The target was the BetR N-terminal domain-containing transcription regulator from Microbacterium, or possibly one domain of it: MQTEAYGFHMNTTIEVATRIKAAIETAERTPTWVGRKAAIALTTLNRKLDGGADFTVGEVHRIAVALRVPTASLLPDDFFEQAVA

The starting binder was a nanobody (VHH): QVQLQESGGGLVQPGGSLRLSCAASGRISSDDDMSWFRQAPGKEREFVATAHWSNGLIFYADSVQGRFTVSRDNAKNTVYLQMNSLKPEDTAVYYCAIDRYSSRSDEPDYWGQGTQVTVSS

Co-folded model of the target and the binder:
Amino acid sequence: MQTEAYGFHMNTTIEVATRIKAAIETAERTPTWVGRKAAIALTTLNRKLDGGADFTVGEVHRIAVALRVPTASLLPDDFFEQAVA
Amino acid sequence: QVQLQESGGGLVQPGGSLRLSCAASGRISSDDDMSWFRQAPGKEREFVATAHWSNGLIFYADSVQGRFTVSRDNAKNTVYLQMNSLKPEDTAVYYCAIDRYSSRSDEPDYWGQGTQVTVSS
């Protein structure tokens, strides 16, 4: 499926960023700490948290590792829809 | 209390290799992480790599991915940074640091004194 640039990109980018921000807050950490632990430059991390670009899958995984949460908890639920047989 | 001592820095030609060591004295928990940072003159300190002890994962900054490798010798309480294919932009003072997972600080809890790496022809 090709990602539709205007609708899908905006919703997914915002939702992933929102989930990551919530996870950082729940862990009682900061973006500075997360960037260090996940090997993401702080300027890049802040820009993506503000919705300026998508996180890569690798970045989401590294953030989840740093925060000790399941990677799936940082992704929209529709990423896990099964194909209909 | 933990004290960190870096070694292995020096002058090397572009394309060369160096191996840095970080020896820790004191107790390191399996929940703690060890990281490498570097700081070039006039620049902010930047992250290089982190080793997550609890799960064995190591993450690298994009600028060194594929060229630098972190390893550990638990018997010597020492972490290594193998730097290959060095470039002039790798010139910096390299620091190791320890993050206590239980610490809520934005800063690493312990820092080494640093070792100079210079990549120049």

The site was rich in positive charge. A target helix presented Trp33, Arg36 and Lys37, a second helical stretch supplied Arg62 and the nonpolar Val65, and loops added Arg29 and Arg68. In the starting design, the binder's Asp31, Asp33 and Asp99 formed salt bridges with target Arg68, Lys37 and Arg36, respectively. CDR2 lay over Lys37 and Val65, two framework phenylalanines rested against Arg36, and CDR3 reached Arg29 and Thr30. Numbering here runs sequentially along each chain and follows no antibody scheme.

All structures and outcomes came from computer prediction, and nothing was measured in a laboratory. Each candidate was made from the best design so far and compared with it.

## Candidate 1: position 33

Changing Asp33 to Leu in CDR1 decreased predicted affinity. The aspartate had rested against target Lys37 and formed a salt bridge with it. Leucine is similar in size but uncharged, so the loss of that pairing was a likely cause, although the candidate could not be placed reliably on the target. Asp33 stayed.

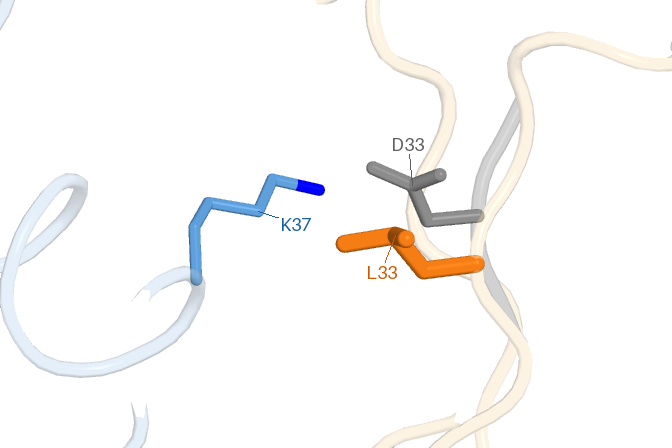
Asp33 to Leu beside target Lys37, with the old side chain gray, the new one orange and the target blue. Dashes in these pictures mark polar contacts in a single prediction; the text goes by what most predictions agree on, which may be fewer bonds.

## Candidate 2: positions 54 and 108

With Ser54 to Val in CDR2 and Pro108 to Phe in CDR3, the design underperformed in silico. The serine had only grazed target Arg68, while the proline had lain against Arg36. Both replacements added nonpolar bulk, but the modelled complex was too uncertain to show their contacts, and neither could be blamed individually.

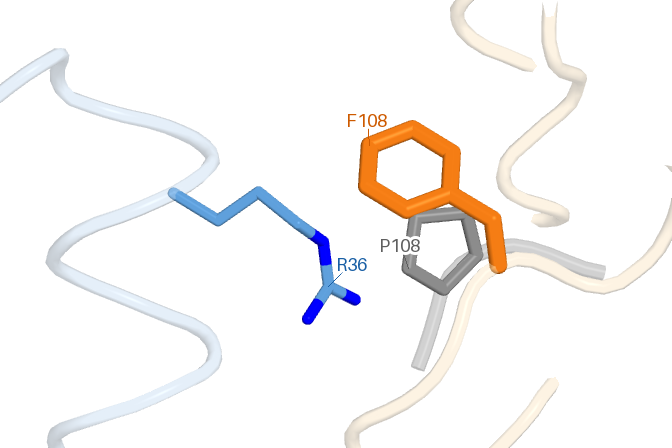
Pro108 to Phe, shown with target Arg36.

## Candidate 3: position 35

Ser35 to Glu in CDR1 increased predicted affinity greatly. The serine had made no steady contact with the target, whereas the glutamate formed salt bridges with both Arg36 and Lys37. Its longer side chain apparently brought a negative charge within reach of two neighbouring positive ones. That seemed to outweigh two losses in CDR3: the backbone hydrogen bond from Ser103 to target Arg29, and the packing of Asp106 against target Thr32. Glu35 was carried forward.

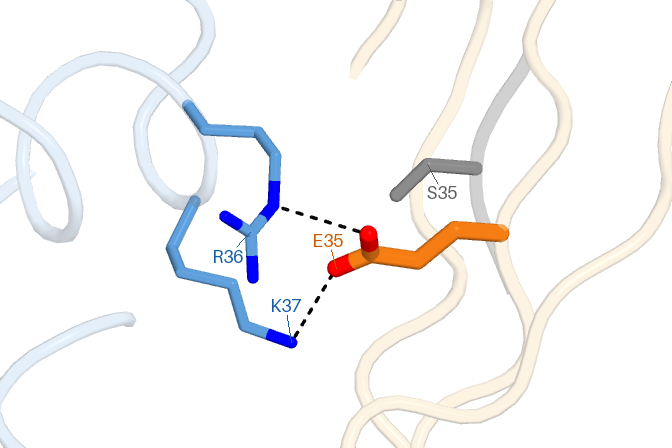
Ser35 to Glu, shown with target Arg36 and Lys37.

## Candidate 4: methionine at 59

Predicted affinity was much lower after Phe59 to Met in CDR2. The phenyl ring had spanned target Ala38, Arg62 and Val65, but methionine reached only Arg62. The binder's Phe47, Thr50 and His52 also lost their packing against target Ala39, Lys37 and Val65, respectively. A flexible chain seemed a poor replacement for a broad, rigid ring that bridged two helices and perhaps steadied its neighbours.

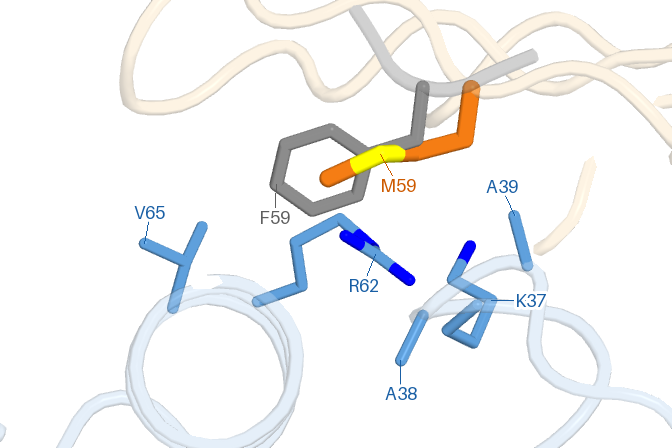
Phe59 to Met among target Lys37, Ala38, Ala39, Arg62 and Val65.

## Candidate 5: aspartate at 59

The candidate carrying Phe59 to Asp was expected to be a far weaker binder. No dependable arrangement of the complex emerged, so the aspartate's contacts were unknown. An acid might in principle have paired with target Arg62, but a short, charged group was probably ill suited to the nonpolar surface of Ala38 and Val65 that the ring had covered.

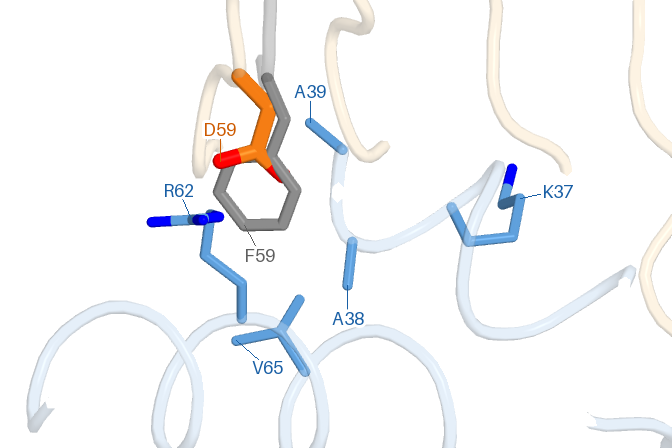
Phe59 to Asp among target Lys37, Ala38, Ala39, Arg62 and Val65.

## Candidate 6: positions 54 and 108

Together, Ser54 to Phe and Pro108 to Asp lowered predicted affinity. The phenylalanine settled against target Arg68, which serine had hardly reached, and the aspartate replaced proline's packing against Arg36 with a salt bridge. The binder's Thr50 also gained a hydrogen bond to target Lys37. These apparent gains did not explain the decline, and neither substitution was kept.

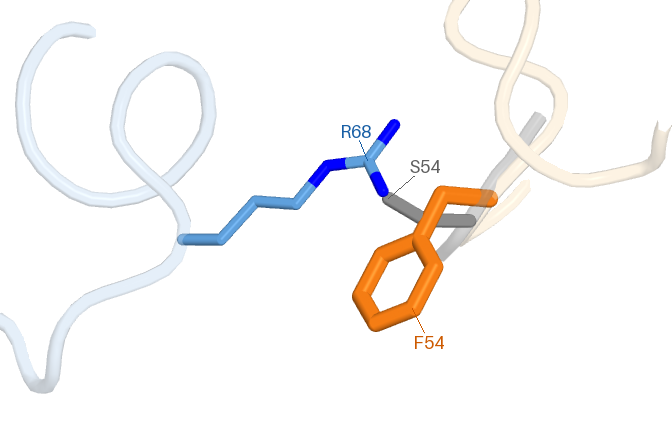
Ser54 to Phe, shown with target Arg68.

## Candidate 7: glutamate at 33

Asp33 to Glu left predicted affinity essentially unchanged. The longer acid preserved the salt bridge with target Lys37 and added one with Arg68, while the binder's Thr50 gained a hydrogen bond to Lys37. Set beside the leucine result, this suggested that charge mattered more than length at this position. The best design so far retained Asp33.

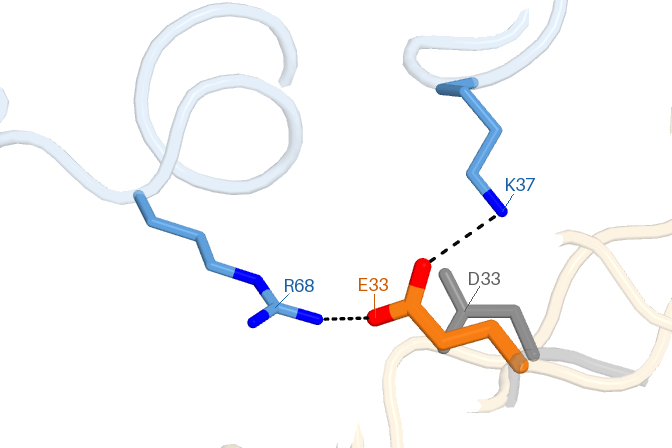
Asp33 to Glu, shown with target Lys37 and Arg68.

## Candidate 8: positions 50 and 107

A large decrease in predicted affinity followed Thr50 to Tyr in CDR2 and Glu107 to Asn in CDR3. Tyrosine lay against target Lys37 as threonine had, and residue 107 only brushed Arg36 in either form. Nearby, the binder's His52 lost both its hydrogen bond and its packing with Lys37, and Phe47 left target Ala39, although Phe59 gained contact with both of those target residues. Crowding by the tyrosine was plausible, but its effect could not be separated from the removal of a negative charge at 107.

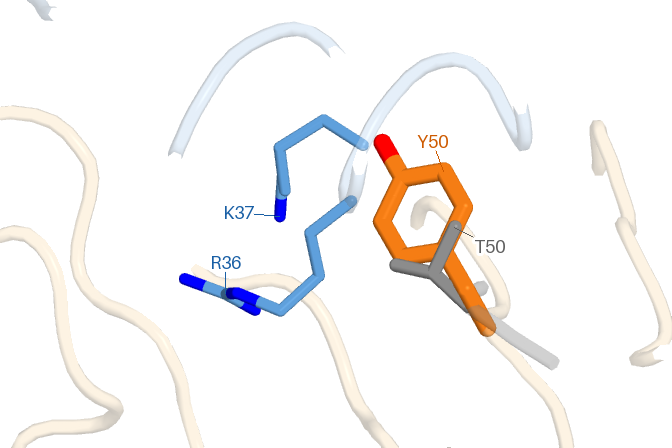
Thr50 to Tyr, shown with target Arg36 and Lys37.

## Candidate 9: position 108

On its own, Pro108 to Asp underperformed in silico. As in candidate 6, packing against target Arg36 gave way to a salt bridge, and this substitution now proved sufficient for a decline. Arg36 already had acidic partners in the binder, so another may have added too little to repay the loss of proline's nonpolar contact and its restraint on the loop. Pro108 remained.

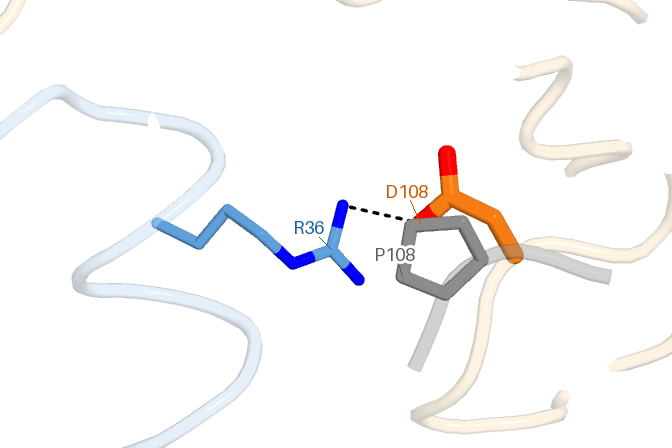
Pro108 to Asp, shown with target Arg36.

## Candidate 10: positions 55 and 59

Combining Asn55 to Asp with Phe59 to Tyr in CDR2 gave a much lower predicted affinity. Residue 55 stayed at the fringe of target Val65. The tyrosine kept contact with Arg62 but lay against Ala39 in place of Ala38 and Val65. Its hydroxyl may have displaced the ring from that nonpolar patch, though the new charge at 55 could also have contributed.

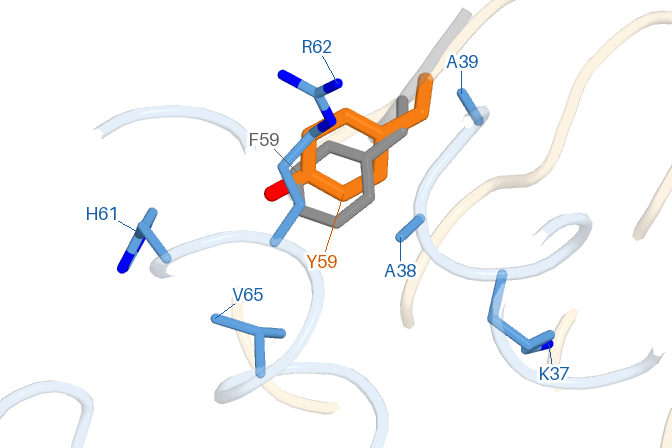
Phe59 to Tyr among target Lys37, Ala38, Ala39, His61, Arg62 and Val65.

## Candidate 11: position 52

His52 to Phe in CDR2 produced what was expected to be a stronger binder. Histidine had touched target Lys37, Val65 and Ala66 and made a hydrogen bond to the Lys37 backbone. Phenylalanine gave up the bond and kept the packing. Valine, alanine and the hydrocarbon stem of a lysine form a largely nonpolar surface, which probably suited a ring that sheds water more readily than histidine does. Phe52 joined Glu35 in the best design so far.

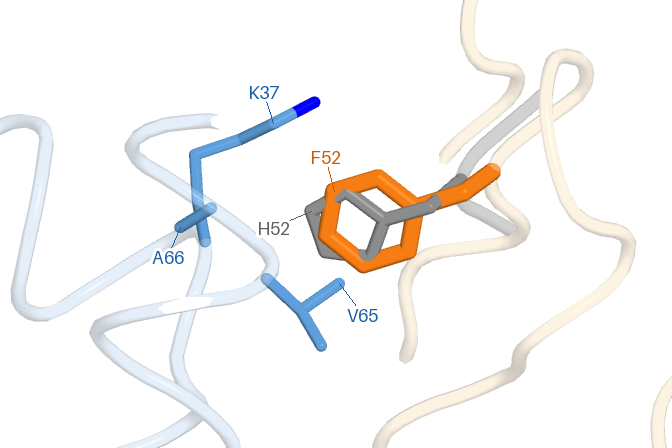
His52 to Phe, shown with target Lys37, Val65 and Ala66.

## Candidate 12: tryptophan at 50

Predicted affinity decreased sharply with Thr50 to Trp. The indole still met target Lys37, but the binder's Phe37 and Phe47 came away from target Arg36, and Phe59 from Ala38. New links to target Arg68, a backbone hydrogen bond from binder Ser30 and a salt bridge from Asp33, did not compensate. As with the earlier tyrosine, a large ring here seemed to disturb the surrounding packing.

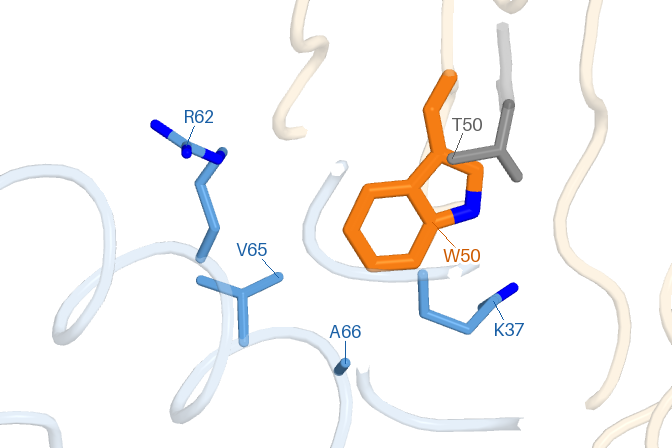
Thr50 to Trp among target Lys37, Arg62, Val65 and Ala66.

## Candidate 13: position 106

The design with Asp106 to Tyr in CDR3 had lower predicted affinity. Tyrosine retained the packing against target Thr30 and the backbone hydrogen bond to Arg36, but not the aspartate's hydrogen bond to Thr30. The bond between binder Asp99 and target Trp33 also disappeared. A compact hydrogen-bond acceptor probably helped seat this part of the loop.

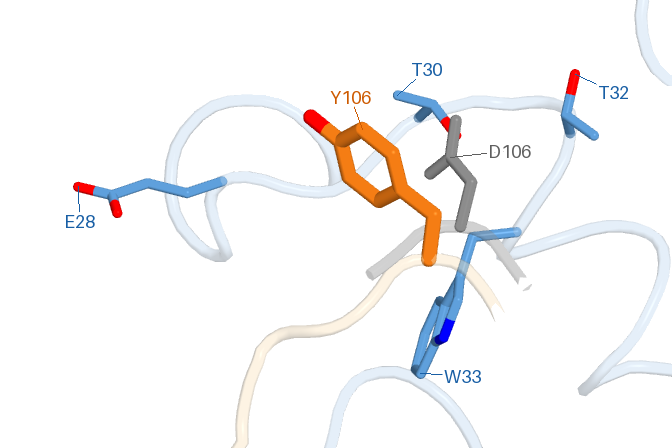
Asp106 to Tyr among target Glu28, Thr30, Thr32 and Trp33.

## Candidate 14: position 104

Arg104 to Asp in CDR3 decreased predicted affinity. The arginine had sat close to another positive charge, target Arg29, yet the aspartate scarcely reached that residue and formed no salt bridge. The binder's Tyr101 lost its packing against target Arg29 and Trp33, and Asp99 lost its hydrogen bond to Trp33. These losses apparently outweighed any relief of repulsion, along with new backbone hydrogen bonds from binder Asp31 to target Arg68 and from Ser103 to Arg29.

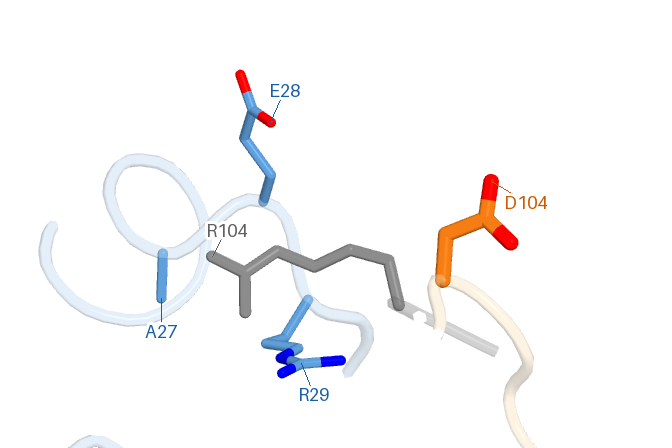
Arg104 to Asp, shown with target Ala27, Glu28 and Arg29.

## Candidate 15: positions 104 and 105

With Arg104 to Leu and Ser105 to Gln, the candidate outperformed the best design so far in silico. Leucine lay against target Arg29, replacing an encounter between like charges with packing, and this time the binder's Tyr101 kept its contacts. Serine had skimmed target Arg29, Trp33 and Arg36, and glutamine skimmed only the first two. The leucine offered the more obvious explanation, but neither substitution was tested alone. Both were carried forward.

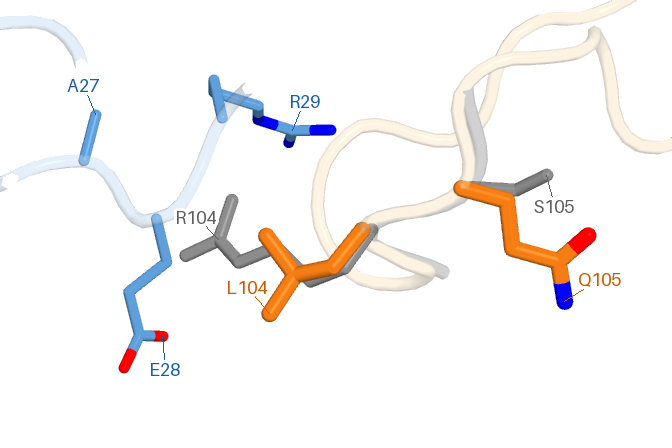
Arg104 to Leu and Ser105 to Gln, shown with target Ala27, Glu28 and Arg29.

## Candidate 16: glutamine at 59

After Phe59 to Gln, the design was expected to be a much weaker binder. Like methionine, glutamine held on to target Arg62 but lost Ala38 and Val65, and the binder's Phe47 again parted from target Ala39. A new backbone hydrogen bond between binder Gln105 and target Arg29 did not offset this. The flexible, polar side chain seemed unable to cover the ring's footprint, and Phe59 stayed.

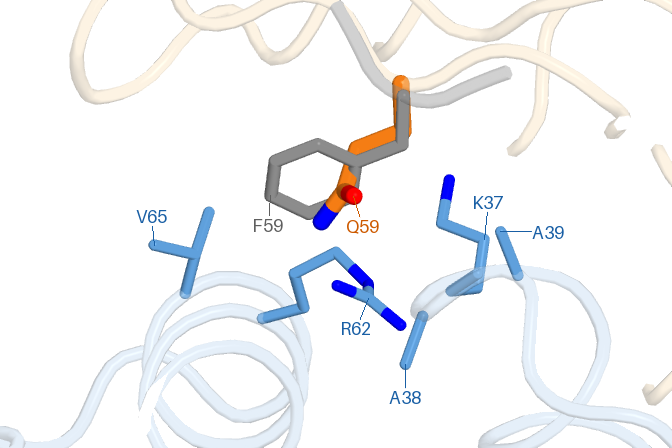
Phe59 to Gln among target Lys37, Ala38, Ala39, Arg62 and Val65.

## The final design and the site's preferences

Candidate 15 was the best overall, combining Ser35 to Glu, His52 to Phe, Arg104 to Leu and Ser105 to Gln. Its interface was modelled with confidence, and its predicted affinity was far higher than that of the starting design.

Its sequence was: QVQLQESGGGLVQPGGSLRLSCAASGRISSDDDMEWFRQAPGKEREFVATAFWSNGLIFYADSVQGRFTVSRDNAKNTVYLQMNSLKPEDTAVYYCAIDRYSSLQDEPDYWGQGTQVTVSS

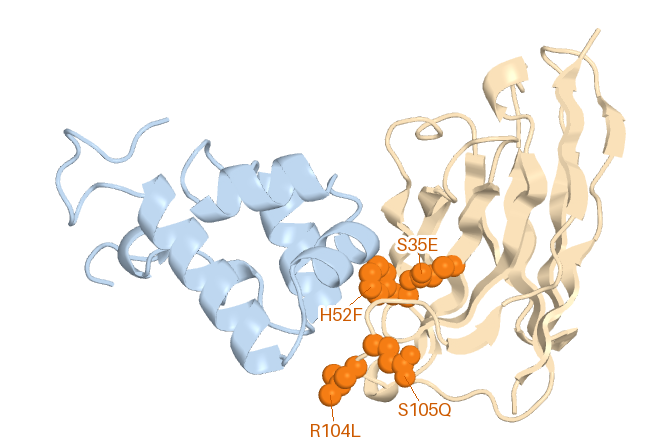
The whole final complex, with the target pale blue, the binder pale orange and the side chains that differ from the start as orange spheres.

The predictions favored a binder that met target Arg36 and Lys37 with well-placed acids: Glu35 and Asp99 reaching both, and either Asp or Glu at 33 pairing with Lys37. Around these charges they favored nonpolar packing, with binder Phe37, Phe47 and Pro108 against Arg36, Phe52 over Lys37, Val65 and Ala66, and Phe59 across Ala38, Arg62 and Val65. Every candidate that replaced Phe59 had much lower predicted affinity. At the target loop bearing Arg29 and Thr30, the preferred CDR3 kept the Tyr101 ring in place, offered a small hydrogen-bond acceptor at 106, and carried Leu104 together with Gln105.

The predictions argued against removing the charge at binder position 33, putting a bulky ring in place of Thr50, or adding an acid merely because an arginine lay nearby, as at 59, 104 and 108. The added charge that helped filled a position with no steady contact before, and left the aromatic packing around it intact.